The binder covers a long, helical face of FlgN, a flagellar synthesis protein from Desulfuromonadia. Leucines, isoleucines and methionines make up much of this surface, with polar and charged side chains scattered among them. The binder is a 92-residue miniprotein that meets it with two helices and the loop between them.

Target sequence: MDILLEKSLDQYRQIIEHAGQLEQLLSNGDPEQLRQYTMRLNQLQEEAGLHDQQLLAEIARDSARWQAHPLFQQRMQLLEQIMEMNNLLLPRIHGMMAVTGAELAQLKEGRTALSGYHPNAGRPKKSIRGVG

Starting binder: SEELPKLIDDLKEDKAKIATKFLKGIAELGLLTVEVAKEVKDGDSEFDEDEAEEKLEDLEKFFKELKKDMKKIKKAKKKVEEEVEKLEEEEQ

In silico complex, binder last:
């Protein structure tokens, strides 16, 4: 009982710590760091999901006993904390999607306008090639 | 009763799933945002605009579904609170 709850708590604490890094990673805009973050988060999610299945099966056998456990209450507090962190990120998500959508629209317009002519039609300067 | 403990258990499982899905979705959106911004600056001919649009649409659907799941959790929590108040008013 204690071992299963302690492992779940450790997994949720790792998720919370990982979530605390996300804002800085998004601000840095480094794709390698974001890929590594996503890979680590996928690992944490998979491990926690498998453990949660085992934990919930044991809770179903004696729900009243498990709900009275102090570590079970701590687990509930961590889950509420994670949900609150997610709610705080919703405005950021909406902003990022709007900016990305506008940039994609810009790319489509730019490529359509250039497709009928040479991409380099706007390079009139000889300094790059005028040595010849 | 037995319904309340099961409802509480279901609520906890849904929160854990939603929490990690949100973080993953935001990280994937962040990666897409950086890829698109880099293409605007550098103009990589291998960039697939249609694929990027599809990913953005998939992420939009993903976040809409998560928001719907968050509403379900909020309603379930309210139902639990109502059942607890009802039990406190009843004689044992």
């Amino acid at each position: 009982m204690d071992i299963l709850l302690e492992k779940s708590l450790d997994q949720y604490r790792q998720i919370i710590e990982h979530a605390g890094q996300l804002e800085q990673l998004l601000s840095n805009g480094d794709p390698e760091q974001l890929r590594q973050y996503t890979m680590r988060l996928n690992q944490l999610q998979e491990e926690a999901g498998l453990h949660d299945q085992q934990l919930l099966a044991e809770i179903a056998r004696d729900s009243a006993r498990w709900q009275a456990h102090p570590l079970f209450q701590q687990r509930m507090q961590l889950l509420e904390q994670i949900m609150e962190m997610n709610n705080l990120l919703l405005p950021r998500i909406h902003g990022m999607m709007a900016v990305t959508g506008a940039e994609l629209a810009q790319l489509k317009e730019g490529r359509t306008a250039l497709s009928g002519y040479h991409p380099n039609a706007g390079r009139p300067k000889k300094s790059i090639r005028g040595v010849g | 009763s037995e319904e309340l403990p099961k409802l509480i258990d279901d609520l906890k499982e849904d929160k854990a799933k939603i929490a990690t899905k949100f973080l993953k979705g935001i990280a994937e959106l962040g990666l897409l945002t950086v890829e698109v911004a880099k293409e605007v600056k550098d103009g990589d001919s291998e960039f697939d605009e249609d694929e990027a649009e599809e990913k953005l649409e998939d992420l939009e659907k993903f976040f809409k579904e998560l928001k719907k799941d968050m509403k379900k959790i909020k309603k379930a929590k309210k139902k639990v609170e109502e059942e607890v108040e009802k039990l406190e008013e009843e004689e044992q």

All structures here are computed, and every verdict on binding comes from a prediction of interface quality rather than a measurement. Each round makes substitutions in the baseline, the best binder so far.

## Round 1: positions 29 and 50

What happens with p.Leu29Phe/p.Asp50Leu, one substitution in each helix? The pair is predicted to weaken binding. Phe29 keeps leucine's contacts with target Ile93 and Met97 but loses Met96, while Leu50 gives up aspartate's salt bridge to target Lys108 and finds no steady partner. Either loss could be responsible.

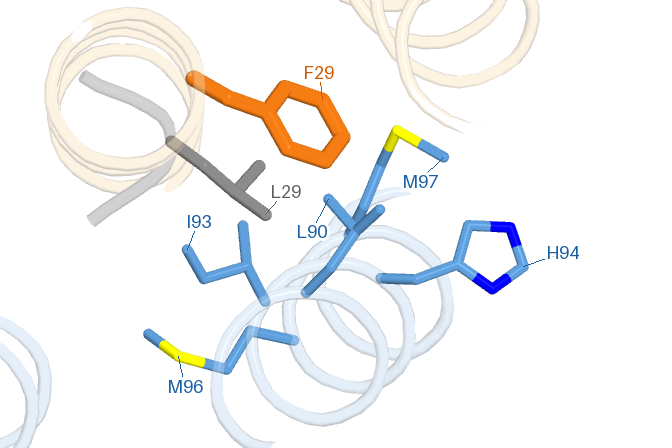
Binder p.Leu29Phe near target Ile93, Met96 and Met97, with the old side chain gray, the new one orange and target residues blue. Each close-up shows one of several predicted models, with close polar atoms joined by dashes; the description keeps to bonds found in a majority of the models.

## Round 2: position 30

How does a tyrosine fare in the first helix, with p.Gly30Tyr? Predicted binding weakens. Glycine only grazes target Leu26, Leu34 and Met96, whereas tyrosine presses against these and Gly29. The binder shifts, however, and its Lys12 and Glu13 lose their packing. The ring may fit only by displacing the helix.

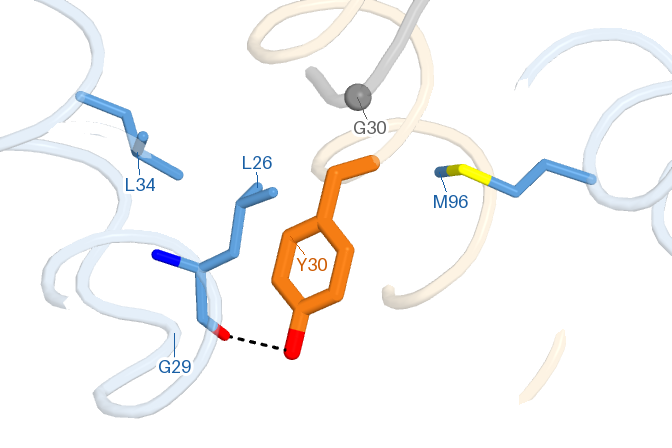
Binder p.Gly30Tyr among target Leu26, Gly29, Leu34 and Met96.

## Round 3: position 5

What does p.Pro5Thr do near the start of the first helix? It leaves predicted binding about the same. Proline and threonine both merely brush target Ser63 and Gln67, so there seems little to gain or lose. Proline stays.

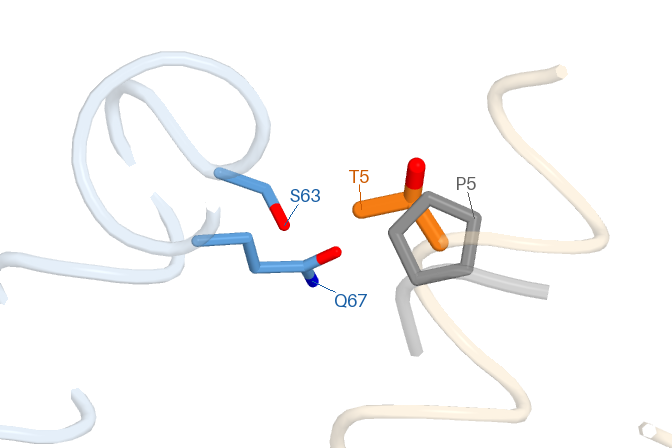
Binder p.Pro5Thr beside target Ser63 and Gln67.

## Round 4: position 23

Does branching matter in p.Leu23Ile, midway along the first helix? No appreciable change in binding is predicted. Both isomers rest on target Leu41, and isoleucine trades target Ala19 for Ile82. One hydrophobic contact apparently replaces another, and the baseline retains leucine.

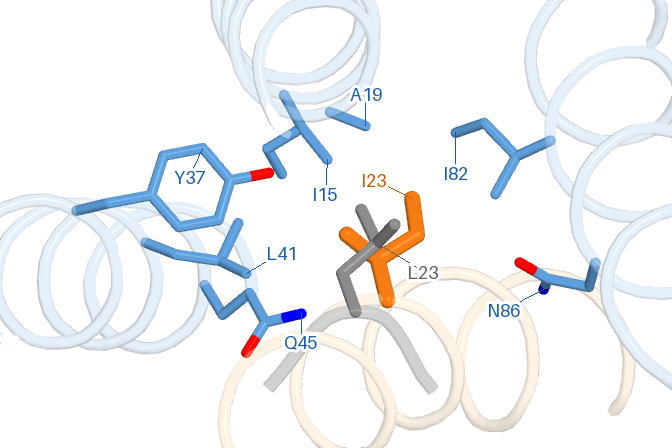
Binder p.Leu23Ile with target Ala19, Leu41, Ile82 and their neighbors.

## Round 5: position 13

What follows from reversing a charge in the first helix with p.Glu13Lys? Modelled binding holds roughly level. Glutamate lies against target Leu56, while lysine has no lasting partner, suggesting that this contact contributes little. The substitution is not kept.

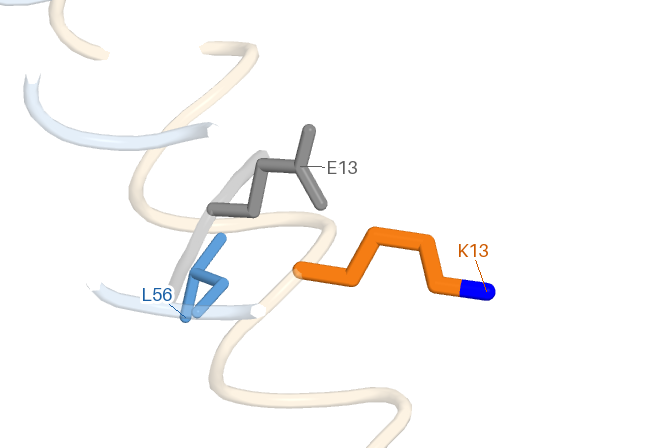
Binder p.Glu13Lys near target Leu56.

## Round 6: positions 9 and 49

Where does p.Asp9Leu/p.Glu49Val lead, exchanging an acid in each helix for a hydrocarbon? It is predicted to strengthen binding, and both substitutions enter the baseline. Asp9 hardly reaches the target, but Leu9 settles against its Ile59, Gln67 and Phe72. Val49 forfeits glutamate's salt bridge to target Arg111, yet still packs against that residue, Leu107 and Lys108, and adds Leu104.

Nonpolar side chains plausibly suit both patches, since even lysine and arginine have greasy stems. Neither substitution can be credited alone.

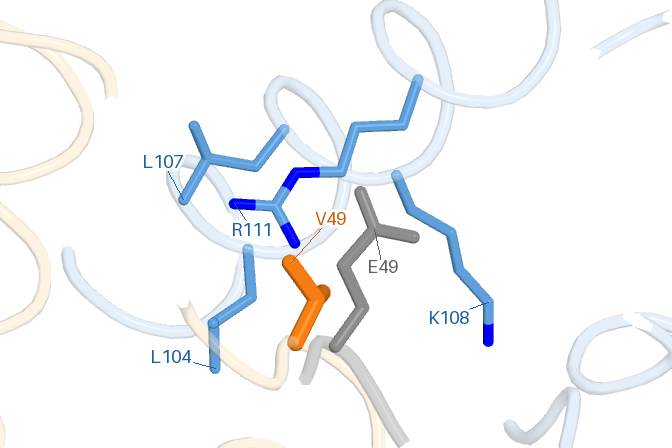
Binder p.Glu49Val against target Leu104, Leu107, Lys108 and Arg111.

## Round 7: positions 15 and 37

How do two larger side chains in the first helix, p.Lys15Arg/p.Ala37Phe, affect the complex? Weaker binding is predicted. Arg15 preserves the salt bridge to target Glu80 but packs on Met76 instead of Met83. Phe37 reaches target Val99 and Glu103, where alanine barely meets the latter. Binder Leu9 slips from target Gln67, but the contacts offer no clear cause.

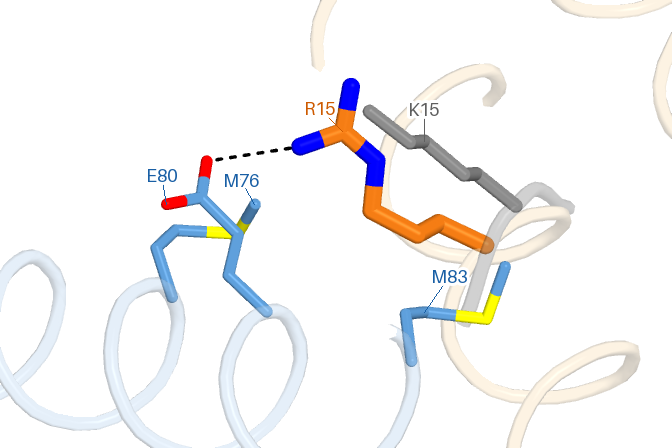
Binder p.Lys15Arg near target Met76, Glu80 and Met83.

## Round 8: positions 20 and 47

What about p.Thr20Lys/p.Phe47Leu, in the first helix and the loop? Predicted binding is essentially unchanged. Lys20 retains the backbone hydrogen bond to target Gln45, adding a hydrogen bond to Tyr12 and a salt bridge to Asp52. Leu47 loses phenylalanine's packing on target Leu107 and its backbone hydrogen bond to Arg111. Gain and loss may cancel, and neither substitution is adopted.

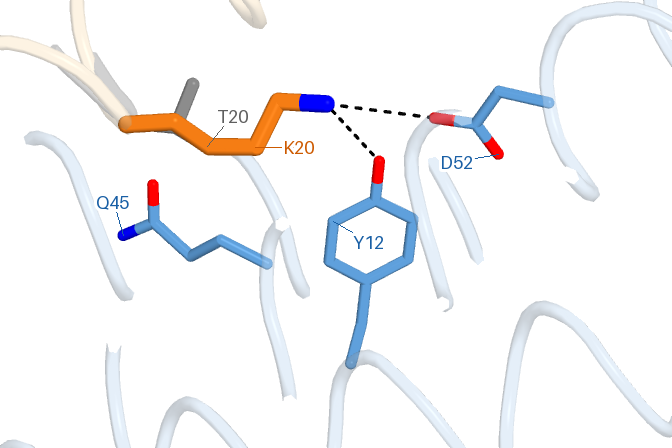
Binder p.Thr20Lys with target Tyr12, Gln45 and Asp52.

## Round 9: positions 9 and 15

What comes of p.Leu9Gly/p.Lys15Leu, both in the first helix? The prediction is for weaker binding. Glycine abandons leucine's packing on target Ile59, Gln67 and Phe72, and is also a poor helix former. Leu15 touches target Leu79 and Met83 but cannot pair with Glu80 as lysine does. Both changes could hurt.

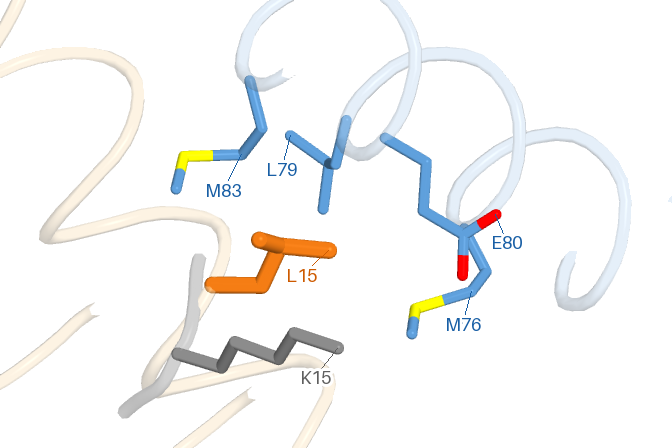
Binder p.Lys15Leu beside target Met76, Leu79, Glu80 and Met83.

## Round 10: position 23

How does the middle of the first helix respond to p.Leu23Trp? This substitution is predicted to weaken binding. Tryptophan extends leucine's contacts with target Ala19 and Leu41 to Ile15, Leu22, Gln45 and Leu89, and hydrogen-bonds to Asn86. Farther away, binder Leu9 loses target Gln67 and Phe72. Since isoleucine is tolerated here, the ring's bulk probably disturbs how the helix sits.

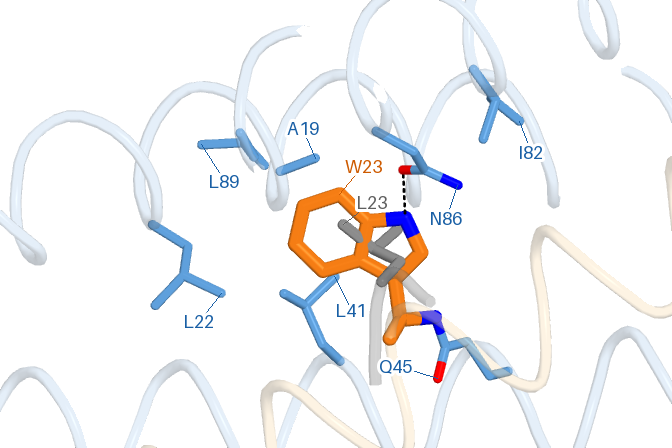
Binder p.Leu23Trp among target Ala19, Leu22, Leu41, Gln45, Asn86 and Leu89.

## Round 11: position 27

And one helical turn along, what does p.Ala27Leu bring? Computed binding falls. Alanine rests on target Tyr37, whereas leucine meets Leu22, Thr38 and Leu41 instead. Binder Pro5 and Leu9 lose contacts near the helix's start, suggesting that a small side chain here lets the whole helix lie closer.

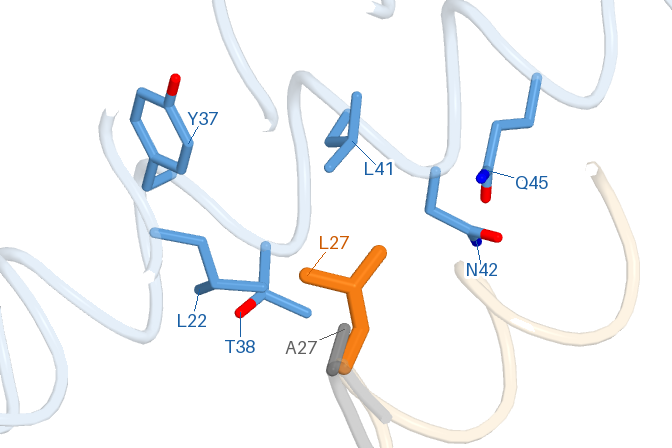
Binder p.Ala27Leu near target Leu22, Tyr37, Thr38 and Leu41.

## Round 12: position 53

What is the effect of p.Glu53Gly in the second helix? Binding is predicted to stay much as it is, although glutamate's salt bridge to target Lys108 and most of its contact with Leu104 disappear. Binder Asp50, another partner of Lys108, may make that bridge dispensable. The baseline keeps glutamate.

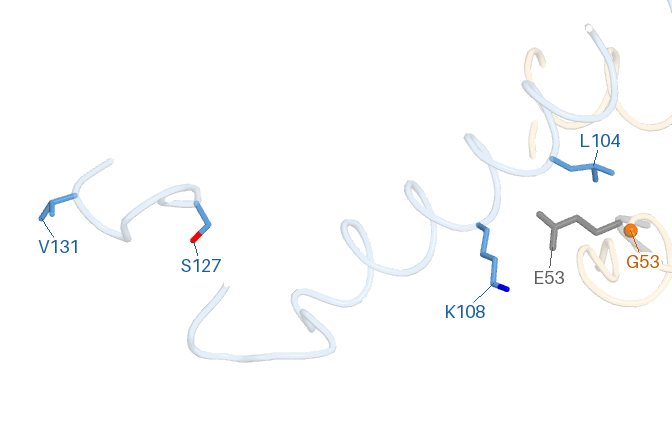
Binder p.Glu53Gly near target Leu104 and Lys108.

## Round 13: positions 8 and 59

What does p.Ile8Gln/p.Leu59Val do, with one change per helix? The pair makes little difference to predicted binding and is set aside. Gln8 skims target Gln67 just as isoleucine does, and Val59 loses only a faint touch on target Met97. Both positions appear peripheral in this baseline.

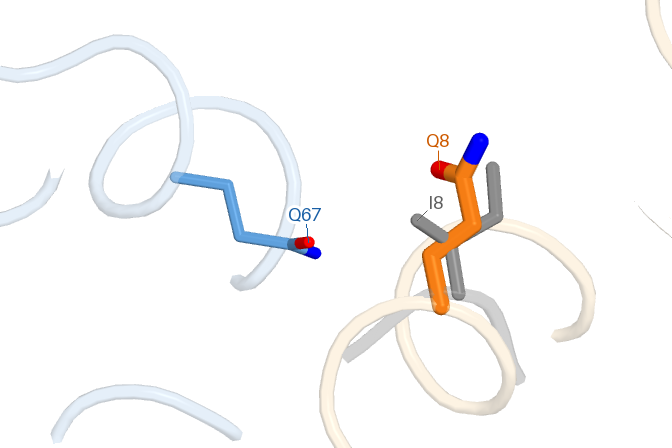
Binder p.Ile8Gln beside target Gln67.

## Round 14: position 12

What follows from the charge reversal p.Lys12Glu in the first helix? It is predicted to strengthen binding and joins the baseline. Glutamate keeps lysine's packing on target Met76 and loses the hydrogen bond to Gln67. Binder Ile8, Lys15 and Ile18 gain contacts with target Gln67, Leu79 and Met83, respectively, although Leu9 loses Gln67 and Phe72.

Target Arg75 is nearby, so a negative charge may be more comfortable here than a positive one. That is an inference, as Glu12 shows no salt bridge.

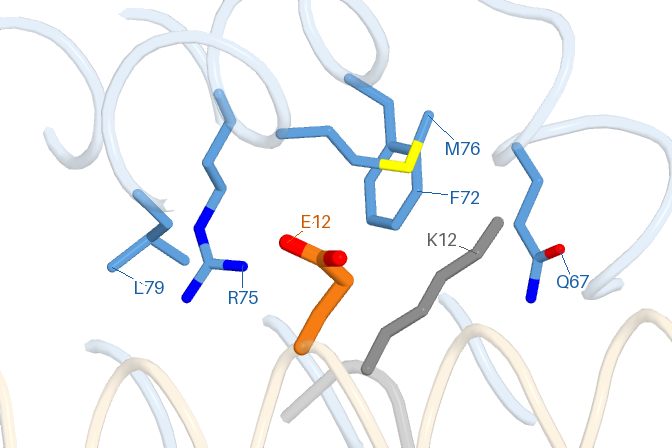
Binder p.Lys12Glu with target Gln67, Phe72, Arg75, Met76 and Leu79.

## Round 15: position 5

How does p.Pro5Thr fare on the present baseline? This time, predicted binding weakens. Proline now packs on target Ser63 and Ala64, with a backbone hydrogen bond to Gln67. Threonine touches Ser63 and Gln67 but loses Ala64 and that bond. A substitution that is neutral in round 3 seems to become costly once the position is engaged.

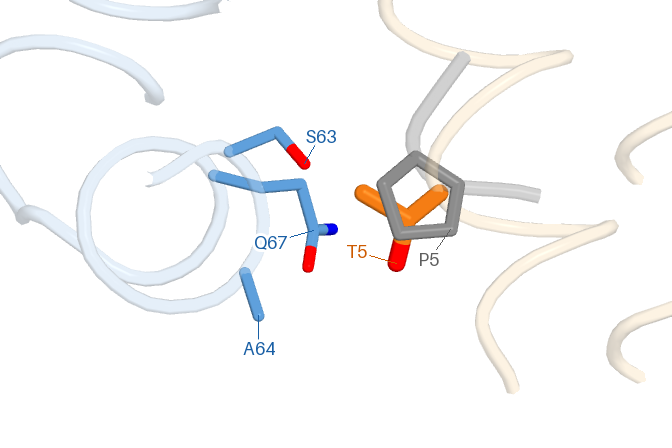
Binder p.Pro5Thr beside target Ser63, Ala64 and Gln67.

## Round 16: positions 15 and 19

What results from p.Lys15Ile/p.Ala19Met, on successive turns of the first helix? Binding is predicted to weaken sharply. Ile15 keeps the packing on target Leu79 and Met83 but loses the salt bridge to Glu80. Met19 reaches beyond alanine's partner, target Ile82, to Ile15 and Asn86, and contacts at the binder's tip rearrange. Lost charge pairing and crowding are both plausible causes.

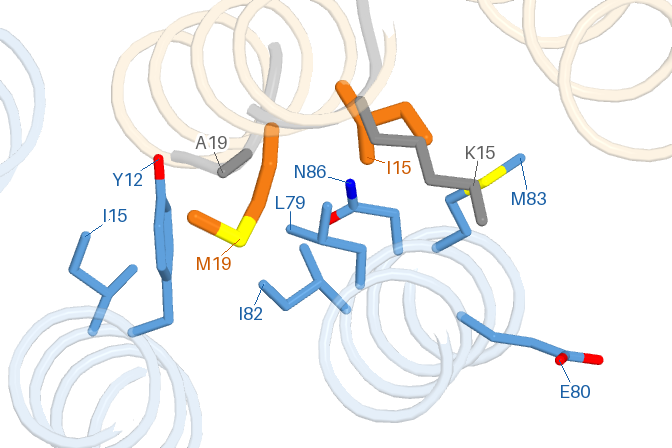
Binder p.Lys15Ile/p.Ala19Met near target Ile15, Leu79, Glu80, Ile82, Met83 and Asn86.

## Round 17: positions 12 and 56

What happens with p.Glu12Gln/p.Leu56Phe, one in each helix? Together they are predicted to weaken binding. Gln12 still rests on target Met76 but carries no charge. Phe56 adds target Gly101 and Leu104 to leucine's Met97 and Thr100, while binder Ala52 loses Leu104. The missing charge, the larger ring or both may be to blame.

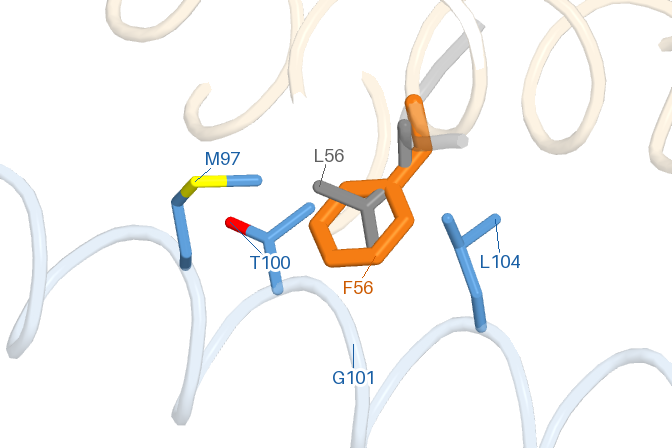
Binder p.Leu56Phe against target Met97, Thr100, Gly101 and Leu104.

## The resulting binder

The best design carries p.Asp9Leu/p.Lys12Glu/p.Glu49Val. It is predicted to bind far more strongly than the starting binder, with a confidently modelled interface.

Final binder: SEELPKLILDLEEDKAKIATKFLKGIAELGLLTVEVAKEVKDGDSEFDVDEAEEKLEDLEKFFKELKKDMKKIKKAKKKVEEEVEKLEEEEQ

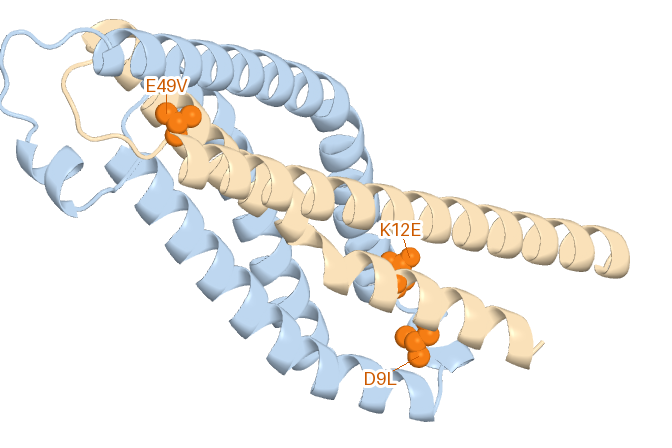
The whole final complex, with the target pale blue, the binder pale orange and side chains that differ from the start as orange spheres.

What, then, does this target want? In the models, binder Phe22, Leu23, Ile26 and Leu29 form a hydrophobic center against target Leu41, Leu89, Ile93 and Met97, supported by Leu56 and Phe63 from the second helix. Binder Val36, Val40 and Phe47 cover target Leu104 and Leu107.

Toward the ends, the predictions favor nonpolar Leu9 and Val49, as a pair, facing target Ile59 and the stems of Lys108 and Arg111. They prefer glutamate to lysine at binder position 12 and, in this setting, proline at 5. They also favor keeping binder Lys15 opposite target Glu80 and Asp50 opposite Lys108, though neither is tested alone.

Above all, the predictions favor modest size along the center of the first helix: glycine at 30, alanine at 27, leucine or isoleucine at 23 and, less certainly, alanine at 19. Bulky replacements are the thing to avoid there, because the contacts they add locally come with losses farther along the helix.